# Tuning a nanobody against ribosomal protein uL23

The target is the large ribosomal subunit protein uL23, and the binder is a nanobody.

Target sequence: MENRDIIKRPVITERSSEQMAQDKYTFDVDTRANKTQIKIAIEDIFNVKVDKVNVMNYKAKKKRVGRYNGYTNKRRKAIVTLKEGSIDFFN

Starting design: QWQLVESGGGLVQAGGSLRLSCTASGFTSRNNLMGWYRQTAGNEREWVAFIFSSGVTKYADSVKGRFTISRDNAKNTVYLQMNSLKPEDTAVYYCAARDGETFEKSWGQGTPVTVSS

Co-folded model of the target and the binder:
Amino acid sequence: MENRDIIKRPVITERSSEQMAQDKYTFDVDTRANKTQIKIAIEDIFNVKVDKVNVMNYKAKKKRVGRYNGYTNKRRKAIVTLKEGSIDFFN
Amino acid sequence: QWQLVESGGGLVQAGGSLRLSCTASGFTSRNNLMGWYRQTAGNEREWVAFIFSSGVTKYADSVKGRFTISRDNAKNTVYLQMNSLKPEDTAVYYCAARDGETFEKSWGQGTPVTVSS
Repeated sequence: MENRDIIKRPVITERSSEQMAQDKYTFDVDTRANKTQIKIAIEDIFNVKVDKVNVMNYKAKKKRVGRYNGYTNKRRKAIVTLKEGSIDFFN
Repeated sequence: QWQLVESGGGLVQAGGSLRLSCTASGFTSRNNLMGWYRQTAGNEREWVAFIFSSGVTKYADSVKGRFTISRDNAKNTVYLQMNSLKPEDTAVYYCAARDGETFEKSWGQGTPVTVSS
């Protein structure tokens, strides 16, 4: 799995933008990615140094239609704290 | 789709100032990022400054302390105040926007800035 397959897109919300004052950047990431893979991918893609990675899972919601059970999409986000460098949001 | 129109570029002497403007239309989300990139001939575009709809700003190291990005949400306009200009600031400056809902990227046509020694 290549680094660009791990890091899907930046998350742009009021909360995520406010966290950038603390060098914290939020990304949608592959649901199978671990913290080490995310750190390496971010450092490689953006040429930065990562201090830490926190991950959050957003569960698939159960959705029932008659007897059929279905799910919404699982999502995984990472909050990446930088030691050095800055994120190019159009990369 | 966002439509971006830049203005304010031109010729200025080193040490001078320019103010770039970018007016956006076709907004689809309140959570967004706007910013400026610049490009010299034969080089990749480089980011200059970003401003989020929240008002948070970020600057490239090469322009910190000299450039100020701001936005007027009522006019859907982003400004880049460029002070203490240097010949190496010579480039075509592009306005850019990223929609927080669709993640689509939009670019303006560019406005040339020339800083003479």

Residues are numbered sequentially along each chain, not by an antibody scheme. All structures and binding outcomes here are predictions, with no experimental measurements behind them.

The starting nanobody surrounds target F90 with L33, Y37, F50, A96, R98, K105 and W107, drawing on its framework and all three CDR loops. Binder F52 lies against target I12, S17, M20 and F89, while binder Y37 and W47 meet target D88. Each round mutates the running best, and only improvements carry forward.

## Round 1: F52M

Predicted binding strength for F52M is lower than for the running best. Methionine at this CDR2 position still touches target S17 and M20 but loses I12 and F89, suggesting that the broad ring is needed to span the patch.

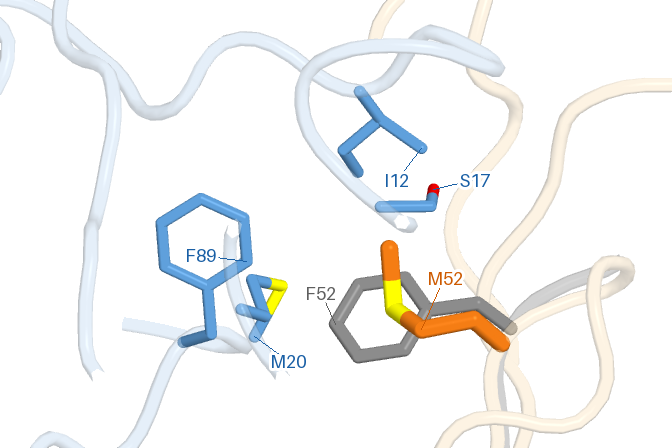
F52M beside target I12, S17, M20 and F89, with the old side chain gray, the new one orange and target residues blue. Each close-up shows one of several predicted models, with close polar atoms joined by dashes; the description keeps to bonds found in a majority of the models.

## Round 2: L33K

The prediction for L33K is strongly affinity-reducing. The CDR1 leucine rests against target F89 and F90, whereas the lysine variant cannot be placed reliably. Burying a charge beside those rings is probably costly.

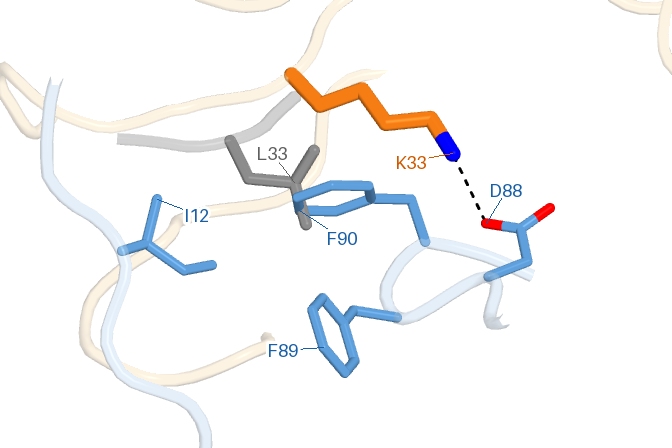
L33K with target I12, D88, F89 and F90.

## Round 3: R98E

With R98E, the binder is expected to grip far worse. In CDR3, arginine lies along target P10, I12 and F90 and hydrogen-bonds to the F89 backbone. Glutamate yields no convincing complex, perhaps because a shorter, acidic side chain suits this nonpolar surface poorly.

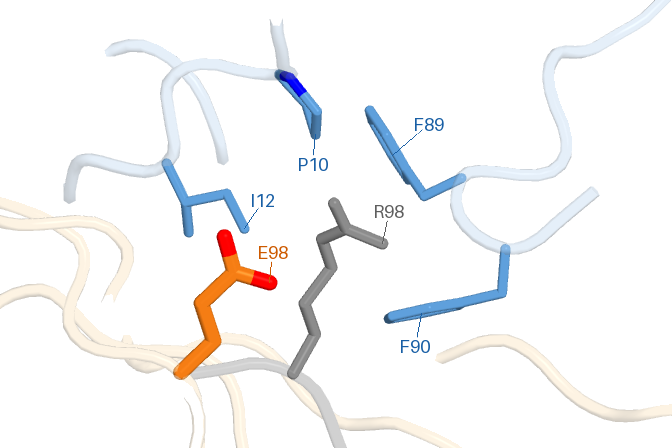
R98E with target P10, I12, F89 and F90.

## Round 4: F103Y and K105R

Modelled binding with F103Y and K105R is about level with the running best, so neither is kept. In CDR3, Y103 retains target R9 and adds I12, while R105 stays on target F90 and adds a hydrogen bond to its backbone. Extra contacts need not bring a gain.

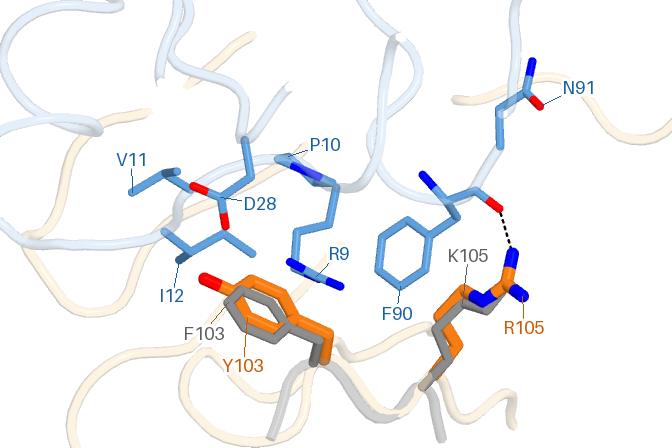
F103Y and K105R with target R9, I12, F90 and their neighbors.

## Round 5: E101D

E101D is predicted to enhance affinity and joins the running best. The mutation shortens a CDR3 side chain while keeping its charge. Neither version touches the target steadily, so contacts do not explain the gain.

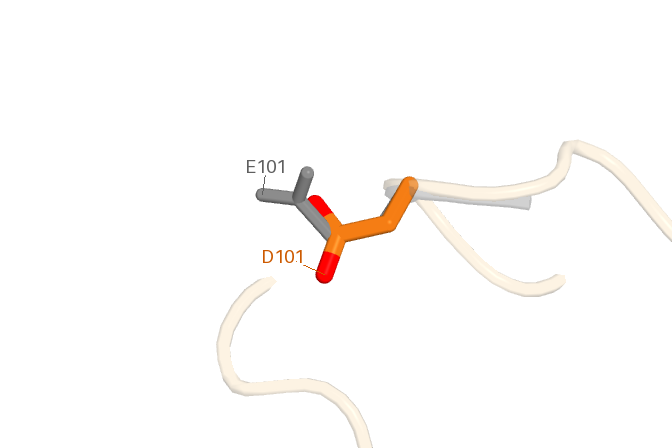
E101D, with no target residue near enough to draw.

## Round 6: S54R

With S54R, the modelled grip is worse. This CDR2 position trades a hydrogen bond to target S17 for a salt bridge with target E14. Meanwhile, binder L33 loses target F90 and binder F52 loses target I12, which may outweigh the new charge pair.

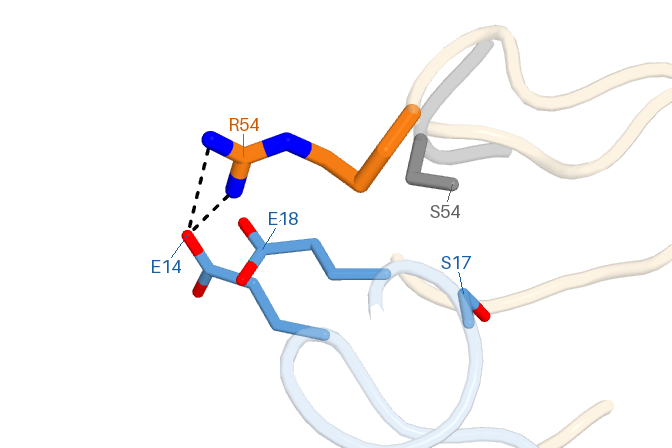
S54R with target E14, S17 and E18.

## Round 7: L33V

Computed binding strength for L33V falls below the running best. Leucine now reaches target I12, F89 and F90, but valine touches only F90. Being hydrophobic is apparently not enough without the reach.

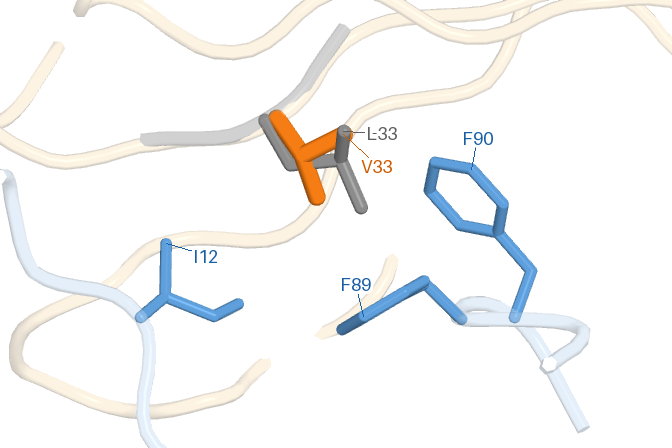
L33V with target I12, F89 and F90.

## Round 8: N32S and V56I

N32S with V56I is predicted to reduce affinity sharply. Beforehand, N32 in CDR1 grazes target I12, and V56 in CDR2 sits against target S17. The variant has no dependable binding arrangement. Isoleucine might crowd its site, but either mutation could be responsible.

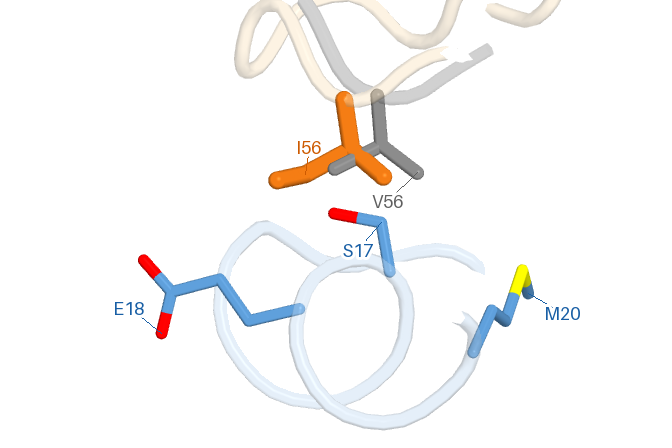
V56I with target S17, E18 and M20.

## Round 9: N31D and F103Y

With N31D and F103Y, the binder is expected to grip better, and both carry forward. D31 in CDR1 keeps the contact with target T13. Y103 extends from target R9 to V11 and I12, and binder K105 gains a hydrogen bond to the target F90 backbone. The wider coverage may help, but F103Y also appears in the neutral pair of round 4, and neither mutation is tested alone.

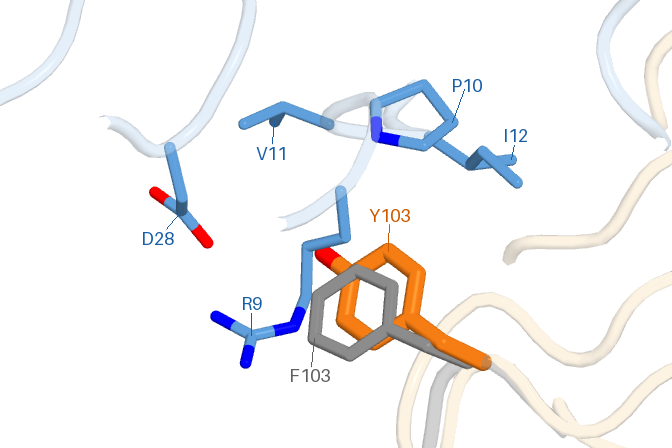
F103Y with target R9, V11, I12 and their neighbors.

## Round 10: G100W

Predicted binding for G100W is far weaker than for the running best. The CDR3 glycine only brushes target I12, while tryptophan presses against target R9 and P10 and the binder shifts. Binder D31 and D101 gain salt bridges to target R9, but D31 loses target T13, L33 loses target I12, and Y37 loses its hydrogen bond to target F90. The bulk seems to disturb a better fit.

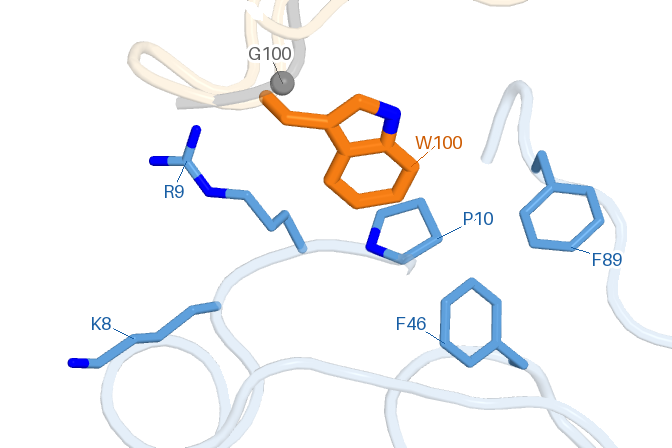
G100W near target K8, R9 and P10, with the old binder overlaid on the new pose.

## Round 11: F52S

F52S is computed to be strongly affinity-reducing. Serine gives up the ring's contacts with target I12 and F89 and scarcely reaches S17 and M20. The penalty exceeds methionine's, consistent with a need for hydrophobic bulk here.

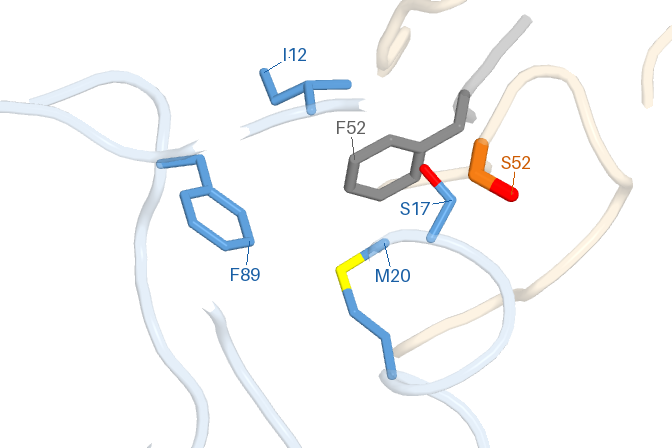
F52S with target I12, S17, M20 and F89.

## Round 12: F50K

With F50K, the predicted grip is much worse. The CDR2 phenylalanine lies against target D88, F89 and F90, and the variant finds no clear seat. Any attraction between lysine and target D88 apparently cannot replace the aromatic packing.

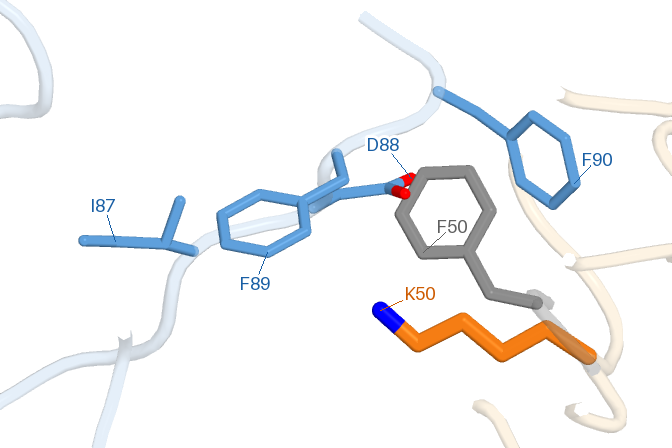
F50K with target I87, D88, F89 and F90.

## Round 13: L33W

Modelled binding strength for L33W is far below the running best. Leucine fits among target I12, F89 and F90, but tryptophan leaves the binder's placement uncertain. It is probably too large for a site where valine seems too short.

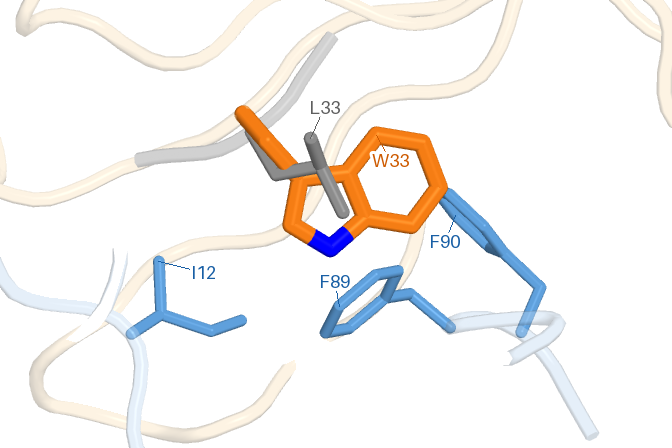
L33W overlaid on the earlier pose, with target I12, F89 and F90.

## Round 14: R98L and Y103G

R98L with Y103G is predicted to be affinity-neutral, and the pair is not kept. L98 holds target I12 and F90 but loses P10 and the hydrogen bond to F89. G103 leaves target V11 and I12 and only skims R9. The backbone of binder D101 gains a hydrogen bond to target R9, and binder K105 moves its bond from target F90 to N91. These adjustments may compensate, or nonpolar packing may be arginine's main job.

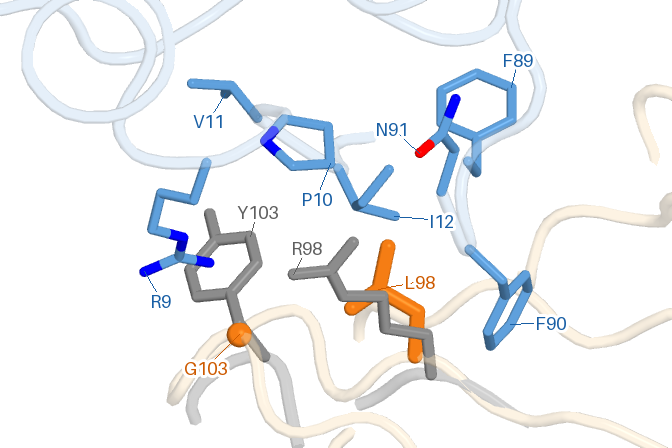
R98L and Y103G with target R9 through I12 and F89 through N91.

## Round 15: K58N and R98W

With K58N and R98W, the binder is expected to grip far worse. K58 in CDR2 touches target M20 and hydrogen-bonds to Y25, while R98 spans target P10, I12, F89 and F90. Replacing both gives no trustworthy complex. Lost reach at 58 and crowding at 98 are both plausible causes.

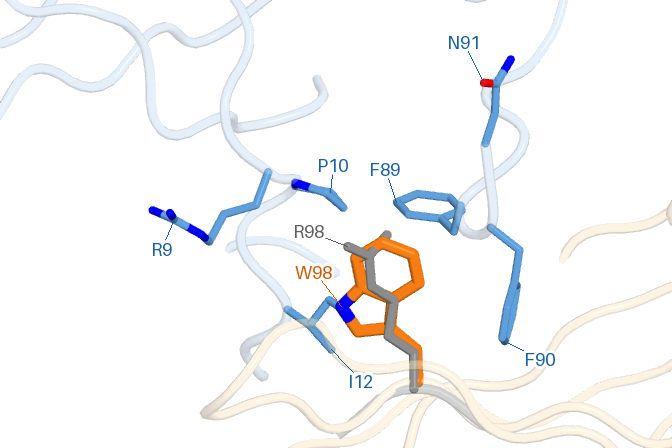
R98W overlaid on the earlier pose, near target P10, I12, F89 and F90.

## Round 16: K58F

Computed binding for K58F is weaker than for the running best. Phenylalanine keeps target M20 but cannot hydrogen-bond to Y25, and binder Y37 loses its bond to the target F90 backbone. Lysine's polar tip appears useful here.

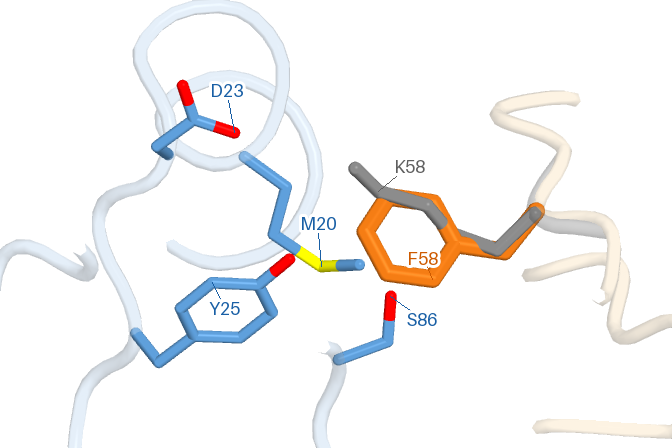
K58F with target M20, D23, Y25 and S86.

## Round 17: N32W

The prediction for N32W is affinity-enhancing, and it joins the running best. Like asparagine, tryptophan only grazes target I12, though binder V56 gains contact with target E18. The benefit may be indirect, as the contacts offer little explanation.

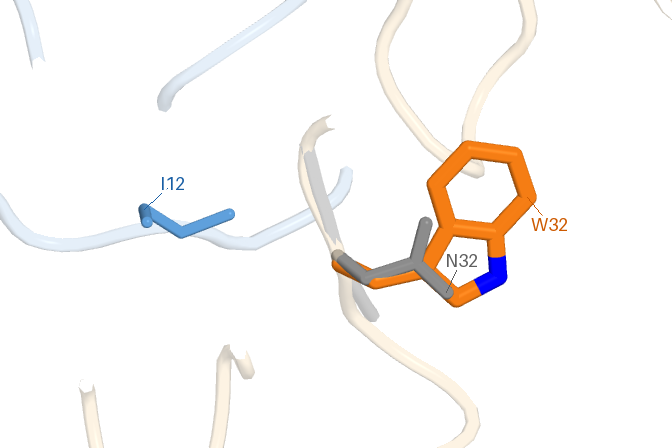
N32W with target I12.

## Round 18: F50W and K105Y

With F50W and K105Y, the modelled grip is far worse. Beforehand, F50 meets target F89 and F90, and K105 lies along F90 and hydrogen-bonds to its backbone. The variant cannot be positioned with confidence. Larger rings may crowd target F90, though their effects cannot be separated.

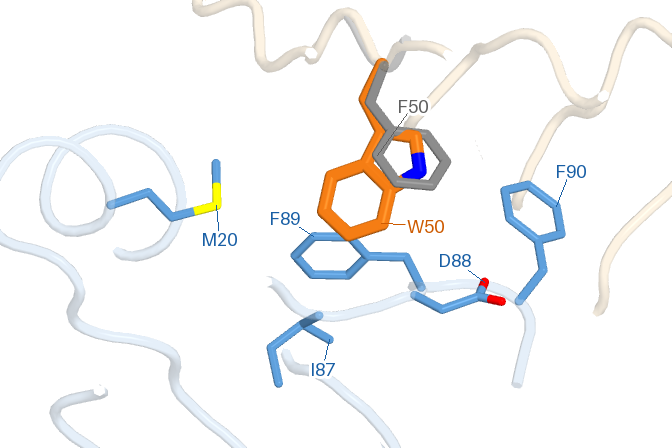
F50W overlaid on the earlier pose, near target D88, F89 and F90.

## Round 19: D31E and A97P

Predicted binding with D31E and A97P is far below the running best. D31 rests on target T13, and A97 in CDR3 lightly touches target F90. No reliable complex emerges once both change. Proline could distort the backbone between binder A96 and R98, but glutamate may also contribute.

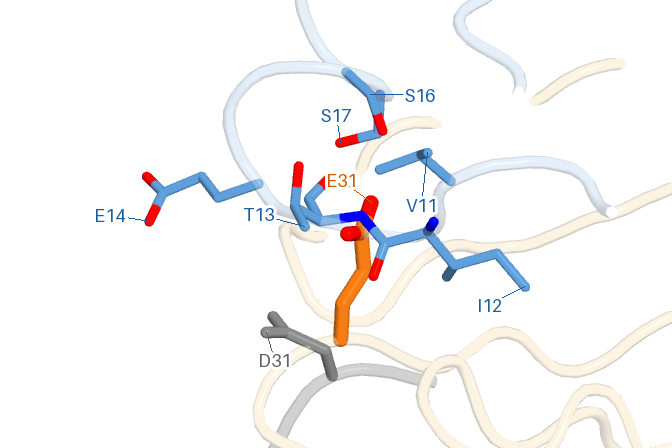
D31E overlaid on the earlier pose, near target I12, T13 and E14.

## The final design

The overall best carries N31D, N32W, E101D and F103Y. It has a confidently modelled interface and is predicted to bind far better than the start.

Final sequence: QWQLVESGGGLVQAGGSLRLSCTASGFTSRDWLMGWYRQTAGNEREWVAFIFSSGVTKYADSVKGRFTISRDNAKNTVYLQMNSLKPEDTAVYYCAARDGDTYEKSWGQGTPVTVSS

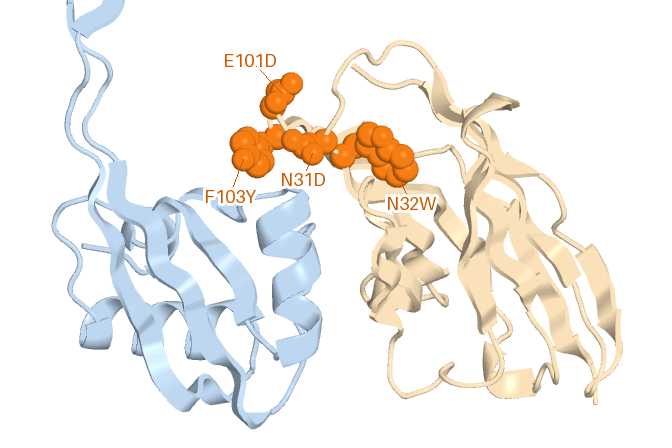
The final complex, with the target pale blue, the binder pale orange and side chains that differ from the start as orange spheres.

## What this target wants

The predictions favor a close, largely hydrophobic fit around target I12, F89 and F90. On the binder, that means leucine at 33, phenylalanines at 50 and 52, and nonpolar reach at 98, supplied by arginine or possibly leucine. Binder Y37, W47, A96, K105 and W107 complete the surface around target D88 and F90, though none is tested alone. Nearby, the predictions prefer binder S54 and K58, which hydrogen-bond to target S17 and Y25.

The predicted gains come from the binder's periphery: aspartate at 101, tryptophan at 32, and aspartate at 31 paired with tyrosine at 103. The predictions argue against lysine at 33 or 50, resizing 33, removing the ring at 52, an acid at 98 and bulk at 100. They also disfavor new salt bridges that come at the expense of existing packing.